# Reading swaps in a minibinder against a DUF4410 domain-containing protein

The most distinctive residue of this site is a cysteine, sitting in a loop just before a strand whose backbone is available for pairing. The target is a DUF4410 domain-containing protein, and the binder is a 66-residue miniprotein. All the structures and outcomes here are computed predictions, and none comes from an experiment.

Target sequence: MNVAKMAALLGLATMATGCVSLSRSAAVEDLPKDWKTEARVADVRLTRGDLKVTDGFDALFKQRVQAKLDGCAKGQRPLRLEVKLDRFDKANPAMTALVGGANVLRSQARLVDVRTGKTVGDYAIGKTIVGSRLAVIKMGEAEEQLSDAFGEELCAQAFPAAVASR

Starting binder: DDEEIKKRLAAFIQKVYDEEDDDDDDDFSYAERMAFLVDDFFRENGVDFDDFVERNGGVPIEITAA

Predicted complex (target, then binder):
């Protein structure tokens, strides 16, 4: 088995390596079973208001979340994902170096049928990723880390059969 | 035993959420509290945080939503 193939698999799982990952998520309206097998996510839209993120965050979030969803929603029926971020807190670098840190995401994720405009899934997605002092570099990549964590959590909530098979 | 430590950590964190069940408006406080609580847990159980999460490939914990 080639080292490059193993590195790609490790890359997909690295967002929580060296960390404790807390998930506090719930289905407000769980996708019907036919959507779980037949859907693909055609578009990701983000509403974040005045949350403190870098200039490139919106594009980064959409790209990483789309990549995760492409891995777990492989059908033909188009959904649009509408994400509202309620909290996006990056670990304090000074505190991370002293005692560890936490990156926090709270959000609502709506899955909308592109053809009808109706919401067919609605999830509360909450992630808190706690790192030690030795995880300071990874915790400093909070935007990447939390975007990946959101995508993985939404896959687990909405498309659990695809996650379980992996 | 790593599986026992995972169970204790999950129970500890769940108990914190159950007992505090308040929406703390000080966002600093939440993130710092979680970092302190997790660090404290590993120290009190005599387990190196970094070694533990590394050998386990991360430690996912699901918290029951109210």
């Amino acid at each position: 088995m080639n080292v490059a193939k193993m590195a790609a698999l490790l890359g997909l799982a690295t967002m929580a390596t060296g960390c404790v990952s807390l998930s506090r998520s719930a289905a407000v309206e769980d996708l019907p079973k036919d959507w779980k097998t037949e859907a693909r996510v055609a578009d990701v839209r983000l509403t974040r208001g005045d949350l403190k993120v870098t200039d490139g965050f919106d594009a980064l979030f959409k790209q990483r979340v789309q990549a995760k969803l492409d891995g777990c929603a492989k059908g033909q029926r188009p959904l649009r994902l509408e994400v509202k971020l309620d909290r996006f807190d990056k670990a304090n670098p000074a505190m991370t170096a002293l005692v560890g840190g936490a990156n926090v995401l709270r959000s609502q994720a709506r899955l909308v049928d592109v053809r009808t405009g109706k919401t067919v899934g609605d999830y509360a997605i909450g992630k808190t990723i706690v790192g030690s002092r030795l995880a300071v570099i990874k915790m400093g990549e909070a935007e990447e880390q939390l975007s990946d964590a959101f995508g993985e959590e939404l896959c687990a909530q909405a498309f659990p059969a695809a996650v379980a098979s992996r | 035993d790593d599986e026992e430590i995972k169970k204790r950590l999950a129970a500890f964190i769940q108990k914190v959420y159950d007992e505090e069940d308040d929406d703390d408006d000080d966002d600093f406080s939440y993130a710092e509290r979680m970092a302190f609580l997790v660090d404290d847990f590993f120290r009190e159980n005599g387990v190196d945080f970094d070694d533990f999460v590394e050998r386990n490939g991360g430690v996912p914990i699901e918290i029951t939503a109210a």

The binder's strand pairs with target Cys19, Ser21 and Ser23, while its three helices cover the surface around target Val20, Leu22 and Val130. Every swap is in the binder. Each mutant is made from, and compared with, the best design so far, which I call the reference.

## Leu9→Lys, Ile13→Phe, Ala66→Val

With these swaps, predicted binding is reduced. Binder Leu9 packs against target Val20, whereas lysine gives that up and only grazes the target's own Leu9. Phe13 keeps the contact with target Leu22, and Val66 finds no steady partner. The pose shifts and binder Val59 loses its backbone pairing, perhaps because a charge suits this greasy patch poorly.

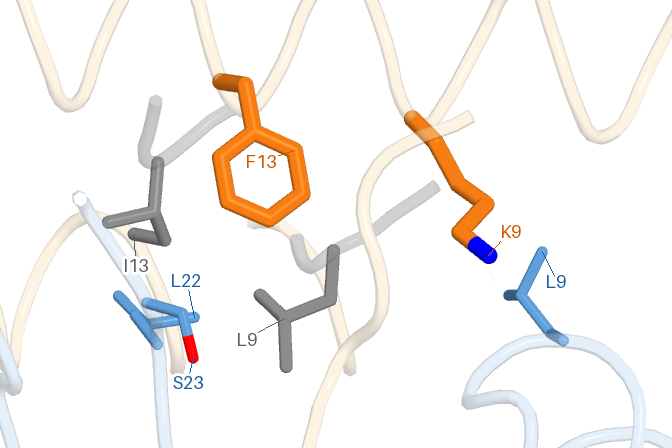
Ile13→Phe and Leu9→Lys near target Leu9, Leu22 and Ser23, with the old binder overlaid on the new pose (old side chains gray, new ones orange, target residues blue). Only one of the repeated predictions is pictured each time, with dashes for its possible hydrogen bonds; the text counts only contacts that most of the models share.

## Ala35→Asn, Ile61→Val

Carrying this pair, the binder is predicted to be weaker than the reference. Ala35, in the second helix, touches target Gly101. Asparagine adds target Gly100 and Val130 and hydrogen-bonds to the Val99 backbone, while Val61 keeps isoleucine's contacts. Extra contacts don't explain a loss, though partly burying an amide may cost more than it returns.

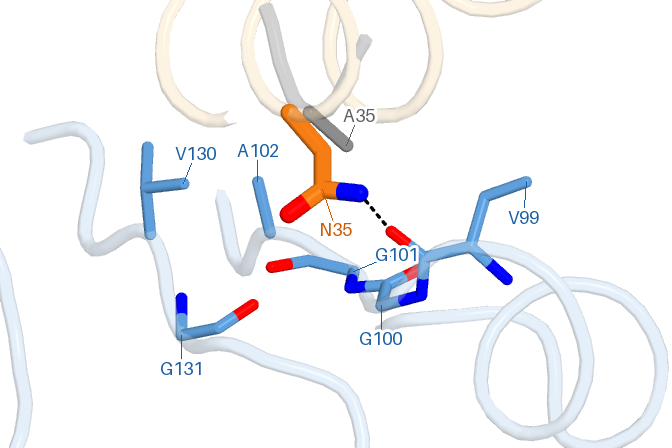
Ala35→Asn beside target Val99, Gly100, Gly101 and Val130.

## Ala35→Phe, Val53→Leu, Glu54→Ala

The prediction for this set is affinity-enhancing, and it becomes the reference. Phe35 extends alanine's small footprint across target Val99, Gly100, Gly101 and Val130. Glycines leave backbone exposed for a flat ring to lie on, which plausibly helps, although the three swaps aren't separated. Leu53 keeps valine's contacts with target Gly18 and Cys19, and Ala54 drops a faint one with Thr17. The pose shifts, moving binder Tyr30's hydrogen bond from target Thr128 to Arg106.

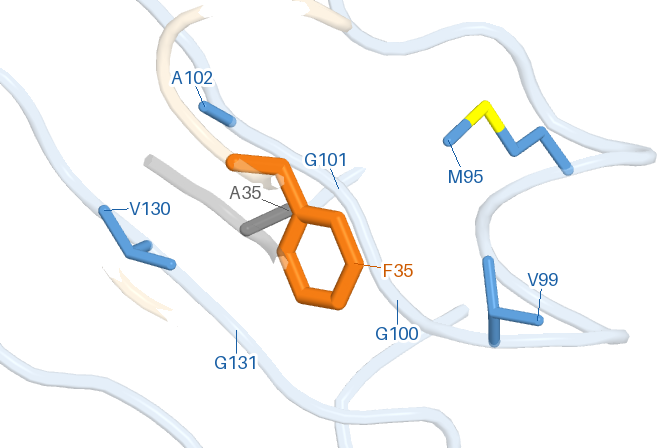
Ala35→Phe among target Met95, Val99, Gly100, Gly101 and Val130.

## Tyr30→Thr, Phe36→Leu, Phe49→Trp

With these applied, modelled binding is sharply reduced. Tyr30 lies against target Arg87, Asp89 and Val104 and hydrogen-bonds to Arg106, all of which the short threonine loses. Leu36 loses target Met95, and Trp49 trades target Val20 for Gly131 as the pose shifts. Removing two interface rings is a likely cause.

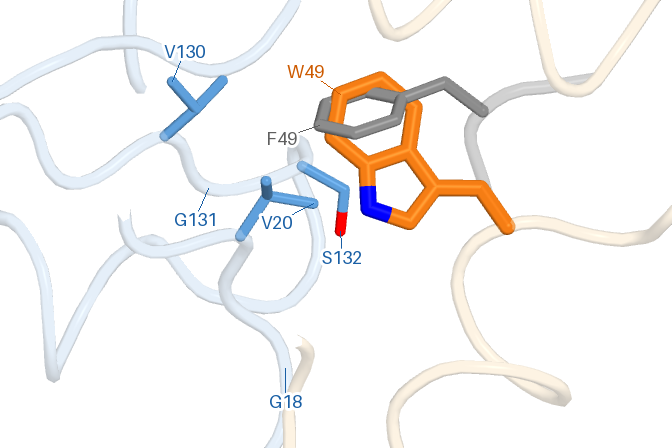
Phe49→Trp near target Val20, Val130, Gly131 and Ser132.

## Met34→Lys, Phe35→Val, Ile63→Thr

This mutant is expected to bind far more weakly than the reference. It has no reliable docked arrangement, so only the old contacts can guide us. Met34 rests on target Val104 and Thr128, Phe35 covers the glycine patch, and Ile63 meets target Leu22. Adding a charge, removing a ring and introducing a hydroxyl probably strips too much nonpolar surface at once.

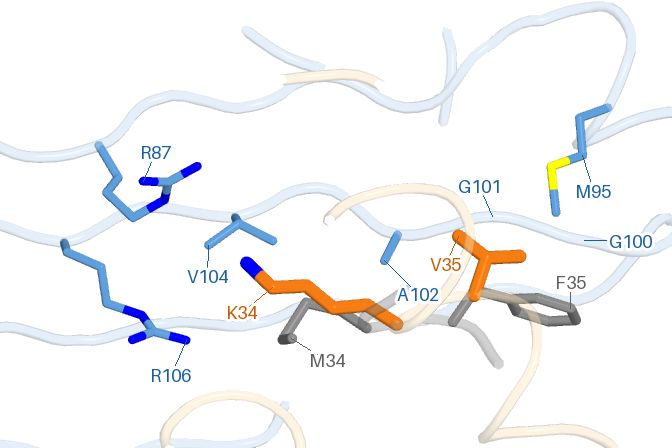
Phe35→Val and Met34→Lys, overlaid on the earlier design's pose, near target Gly100, Gly101 and Val104.

## Leu9→Glu, Tyr17→Trp, Leu53→Phe

The computed verdict here is strongly affinity-reducing, again without a trustworthy pose. In the reference, Leu9 touches target Leu22, Leu53 sits on target Gly18 and Cys19, and Tyr17 fits among target Arg24, Arg106 and Thr128, making hydrogen bonds. The new charge or either bulkier ring could be responsible.

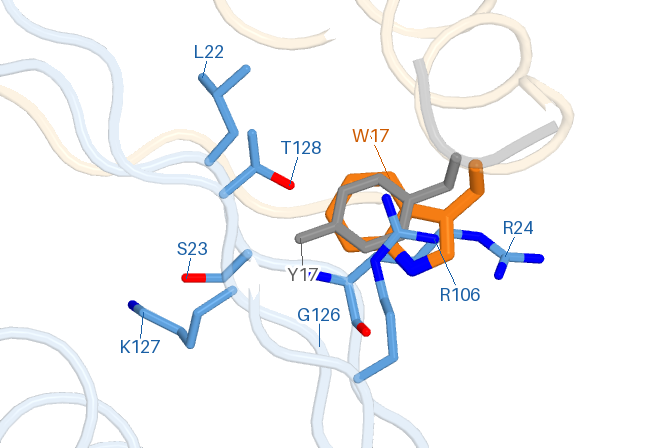
Tyr17→Trp, overlaid on the earlier design's pose, near target Leu22, Arg24, Arg106 and Thr128.

## Ile13→Met, Pro60→Glu

With this pair, predicted binding is enhanced, and both swaps carry forward. Met13 packs on target Leu22 as isoleucine does. Glu60 gives up proline's contact with target Ala16 and only brushes Ser21 and Lys127. Elsewhere, binder Leu9 settles on target Val20 and binder Glu20 forms a salt bridge with target Arg24. The direct contacts explain little, but replacing proline restores a backbone NH and may relax the strand.

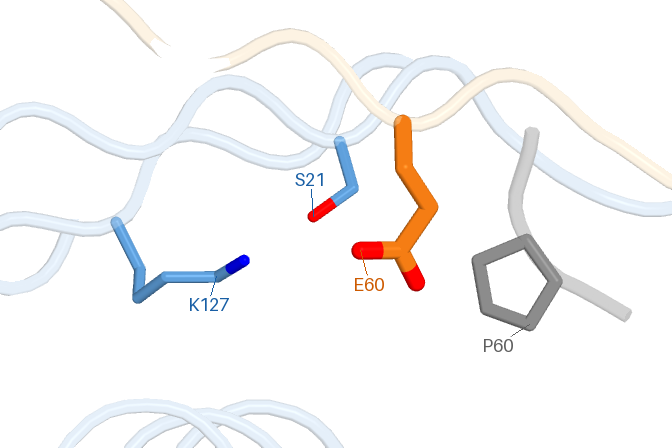
Pro60→Glu near target Ser21 and Lys127, with the old binder overlaid on the new pose.

## Leu9→Glu, Leu53→Met

Carrying these, the binder is predicted to be much weaker than the reference. Glu9 abandons target Val20, the pose shifts, and binder Met13 loses target Leu22. Met53 keeps leucine's contacts and adds target Ser132. I suspect the charge at position 9, since lysine there accompanies a similar rearrangement.

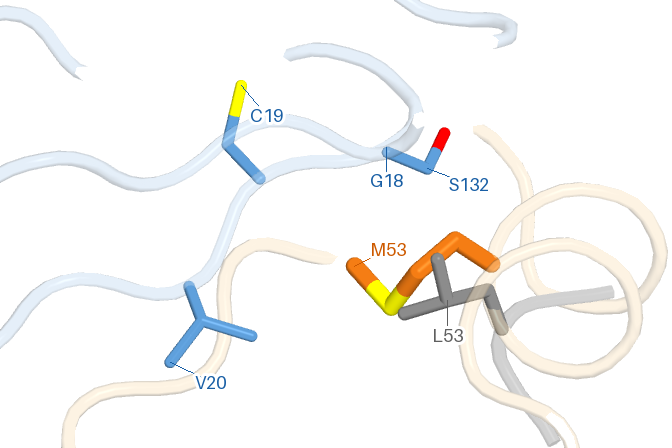
Leu53→Met beside target Gly18, Cys19, Val20 and Ser132, with the old binder overlaid on the new pose.

## Phe35→Arg, Leu53→Ile

This pair is predicted to be strongly affinity-reducing. Arg35 keeps the target glycines and hydrogen-bonds to the Val99 backbone, but loses the ring's packing on Met95, Val99 and Val130. Ile53 retains its neighbours and adds target Val20. A backbone hydrogen bond seems a poor substitute for that nonpolar cover.

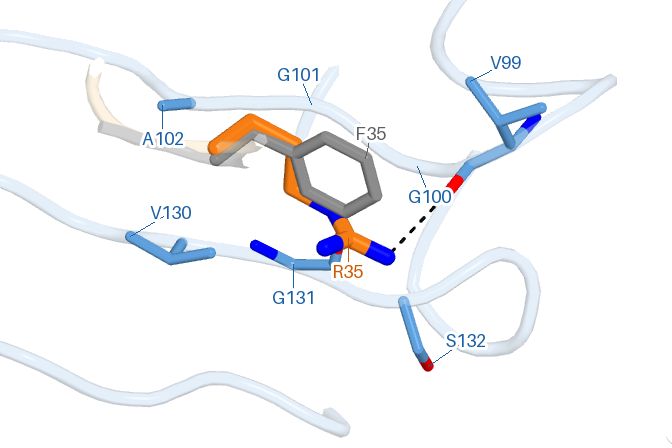
Phe35→Arg near target Val99, Gly100, Gly101 and Val130.

## Tyr17→Phe, Val38→Ala, Phe42→Met

With these swaps, computed binding falls steeply. Phe17 still lies against target Arg24 and adds Leu22, but Ala38 hardly reaches target Val130, which valine packs against. Position 42 has no steady target contact either way, so any effect there may act through the binder's own core.

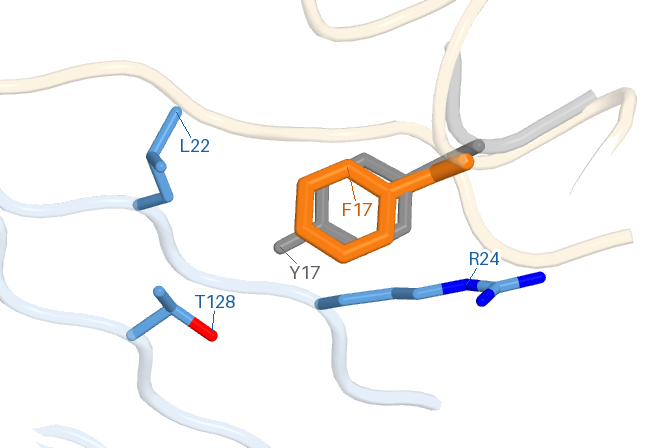
Tyr17→Phe beside target Leu22, Arg24 and Thr128.

## Glu32→Gln, Phe35→Met, Ala65→Gln

This mutant is probably a weaker binder than the reference, as modelled. Met35 keeps most of the ring's contacts but misses target Val130, and Gln32 loosens its hold on target Met95. Gln65 gains packing on target Arg24 and Ala26, apparently too little to compensate.

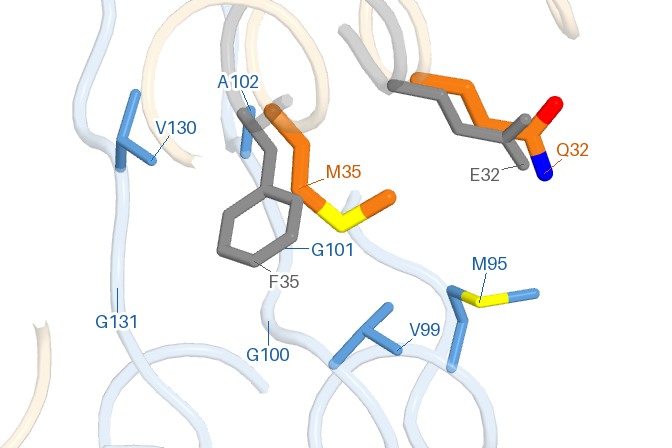
Phe35→Met and Glu32→Gln near target Met95, Val99, Gly101 and Val130.

## Tyr17→Asp, Val59→Lys, Ala66→Ile

The prediction for this trio is a large loss of affinity. Asp17 gains a salt bridge with target Arg24, but binder Glu20 loses its own. Lys59 gives up valine's backbone hydrogen bonds to target Cys19 and Ser21, and position 66 stays uninvolved. Fraying the paired strand is a plausible cause, alongside losing the ring at 17.

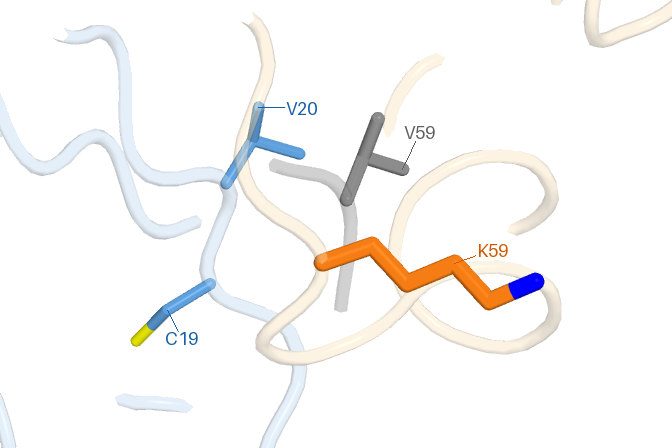
Val59→Lys beside target Cys19 and Val20.

## Asp50→Glu, Gly58→Thr, Ala65→Val

With these applied, predicted binding is enhanced, and this mutant becomes the reference. Asp50 hydrogen-bonds to target Ser132 and touches Leu134. Glutamate, one carbon longer, packs along both and reaches a salt bridge with Arg133. Thr58 adds a hydrogen bond to the target Cys19 backbone, and Val65 packs on target Arg24 and Ala26, where alanine makes little contact. Binder Glu60 also pairs with target Lys127, although Glu20 lets go of target Arg24. Any of the three swaps could contribute.

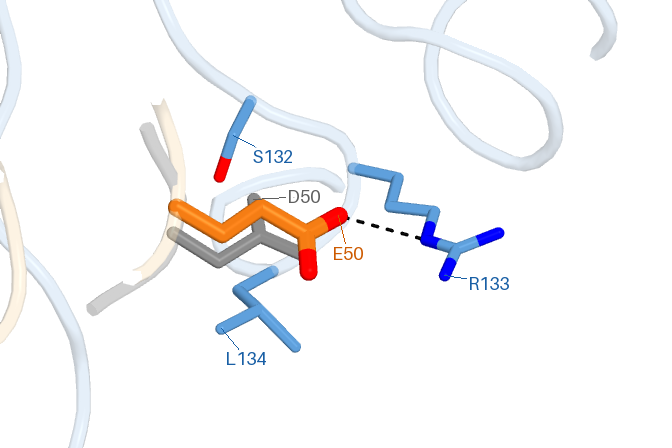
Asp50→Glu against target Ser132, Arg133 and Leu134.

## Met34→Ile, Phe35→Asn, Ile61→Val

Carrying this set, the binder is expected to be weaker than the reference. Asn35 hydrogen-bonds to the backbone of target Gly100 and Gly101 but leaves Met95, Val99 and Val130. Ile34 barely reaches target Thr128, where methionine packs, and Val61 preserves the strand contacts. Again, polar bonds appear not to repay lost packing.

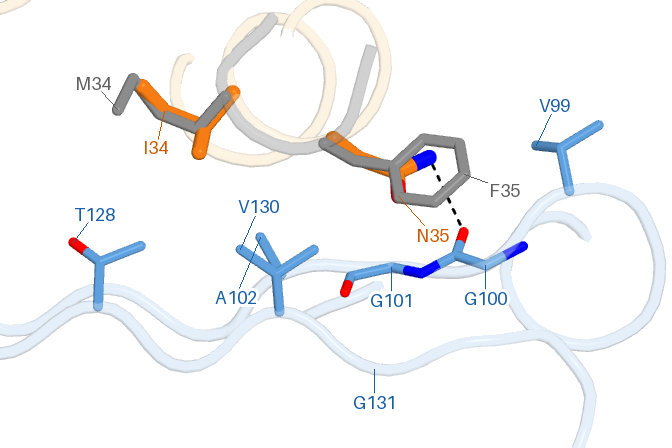
Phe35→Asn and Met34→Ile near target Gly100, Gly101, Thr128 and Val130.

## Glu50→Gln, Ile61→Glu

The modelled effect of this pair is affinity-reducing. Gln50 turns the salt bridge with target Arg133 into a neutral hydrogen bond. Glu61 keeps the backbone pairing but puts a carboxylate against target Leu22. Both are reasonable suspects.

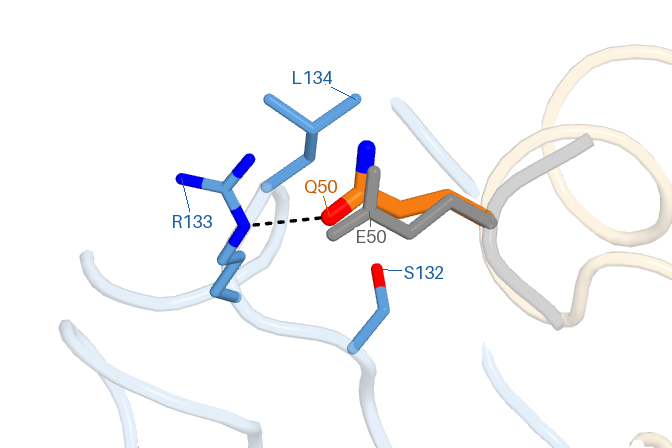
Glu50→Gln against target Ser132, Arg133 and Leu134.

## Ile61→Val, Ala66→Gln

With these swaps, predicted binding is about the same, so the reference stays. Val61 keeps the backbone bonds to target Ser21 and Ser23 and the packing on Leu22, while position 66 has no steady contact. That suggests the earlier losses involving Val61 come mainly from the accompanying swaps.

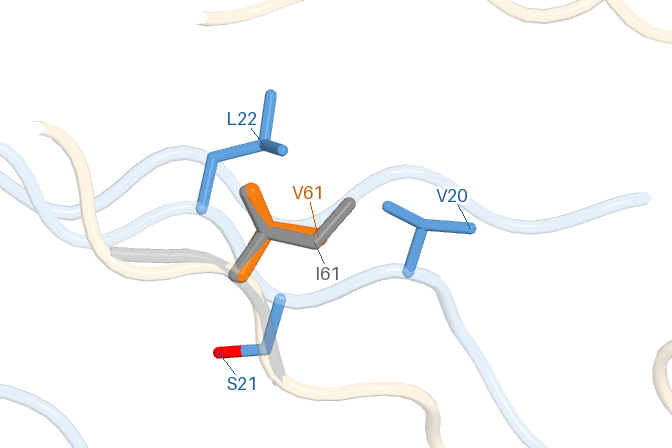
Ile61→Val alongside target Val20, Ser21 and Leu22.

## Tyr17→Phe, Glu62→Asn

This mutant is predicted to bind much like the reference, which is kept. Phe17 loses the hydrogen bond to target Thr128, keeps Arg24 and adds Leu22. Position 62 only skims target Ser23 either way. The hydroxyl looks dispensable, which points toward Val38→Ala or Phe42→Met in the earlier steep drop.

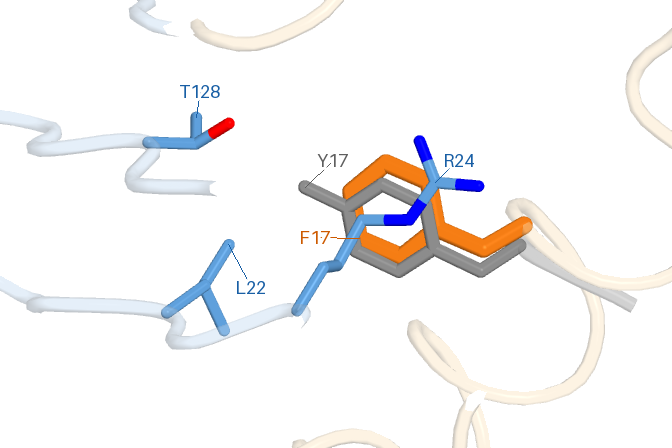
Tyr17→Phe near target Leu22, Arg24 and Thr128.

## Met13→Val, Ile61→Tyr

The computed outcome for this pair is affinity-reducing. Val13 still touches target Leu22, and Tyr61 keeps its strand contacts while adding target Val20. The contacts don't account for the decline, though shrinking one side chain and enlarging another around target Leu22 might spoil the fit.

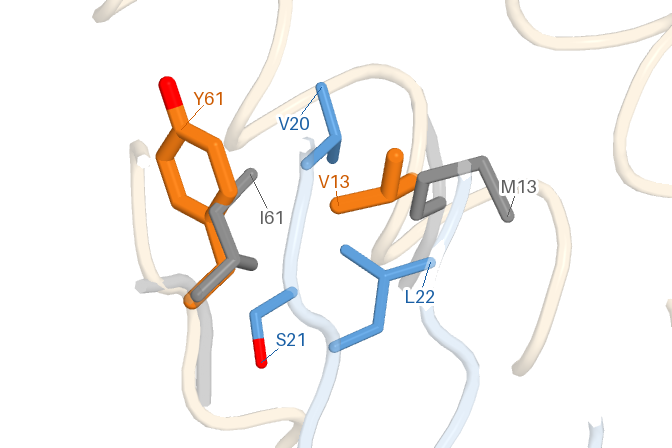
Ile61→Tyr and Met13→Val around target Val20, Ser21 and Leu22.

## Glu32→Asp, Asp39→Met

With these applied, modelled binding is essentially maintained, and the reference stands. Asp32 packs on target Met95 as glutamate does, and Met39 merely grazes target Val130, where aspartate has no steady contact. Binder Glu20 bridges to target Arg24, but it also does so in several mutants predicted to be weaker, so that pairing says little.

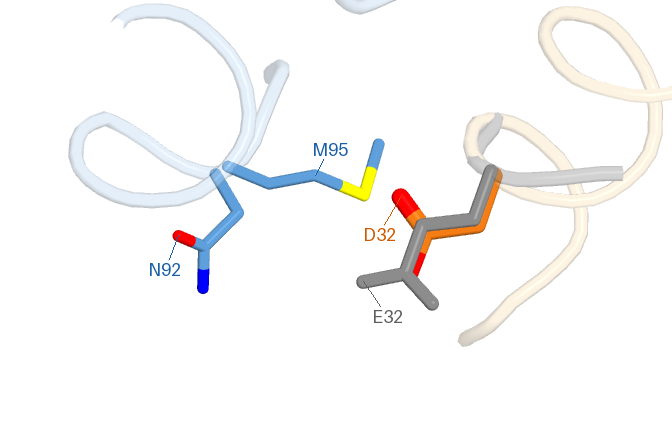
Glu32→Asp near target Asn92 and Met95.

## What this target wants from a binder

The best design carries Ile13→Met, Ala35→Phe, Asp50→Glu, Val53→Leu, Glu54→Ala, Gly58→Thr, Pro60→Glu and Ala65→Val. It is predicted to bind far better than the start, with a confidently modelled interface.

Final binder: DDEEIKKRLAAFMQKVYDEEDDDDDDDFSYAERMFFLVDDFFRENGVDFEDFLARNGTVEIEITVA

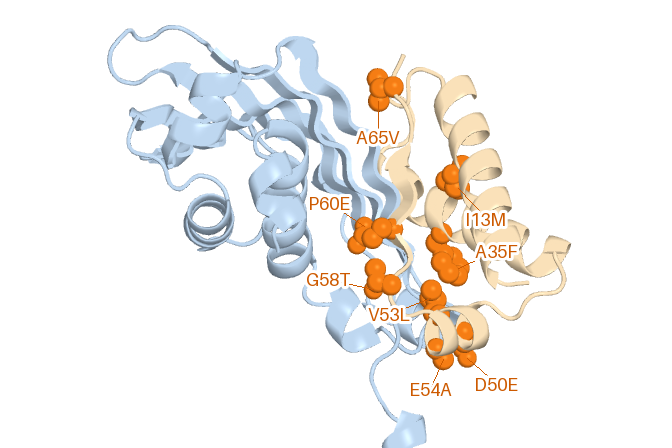
The final complex, with the target pale blue, the binder pale orange and side chains that differ from the start as orange spheres.

Because the swaps come in groups, individual assignments are inferences. The predictions favor a binder strand paired through positions 59, 61 and 63 with target Cys19, Ser21 and Ser23, with isoleucine or valine at 61. They favor nonpolar cover for target Val20 and Leu22, supplied by binder Leu9, Met13 and Phe49, and binder Leu53 over target Gly18 and Cys19.

In the second helix, they favor Phe35 across the target's glycine patch and Val130, supported by binder Met34, Phe36 and Val38. Binder Tyr30 reaches target Arg106, and either tyrosine or phenylalanine at 17 serves against target Arg24. Charge fits at the rim, where binder Glu50 meets target Arg133 and binder Glu60 meets target Lys127.

The predictions argue against charges at binder positions 9, 34, 35, 59 and 61, against shrinking the side chains that cover the nonpolar surface, and against trading that cover or the strand pairing for an isolated hydrogen bond or salt bridge.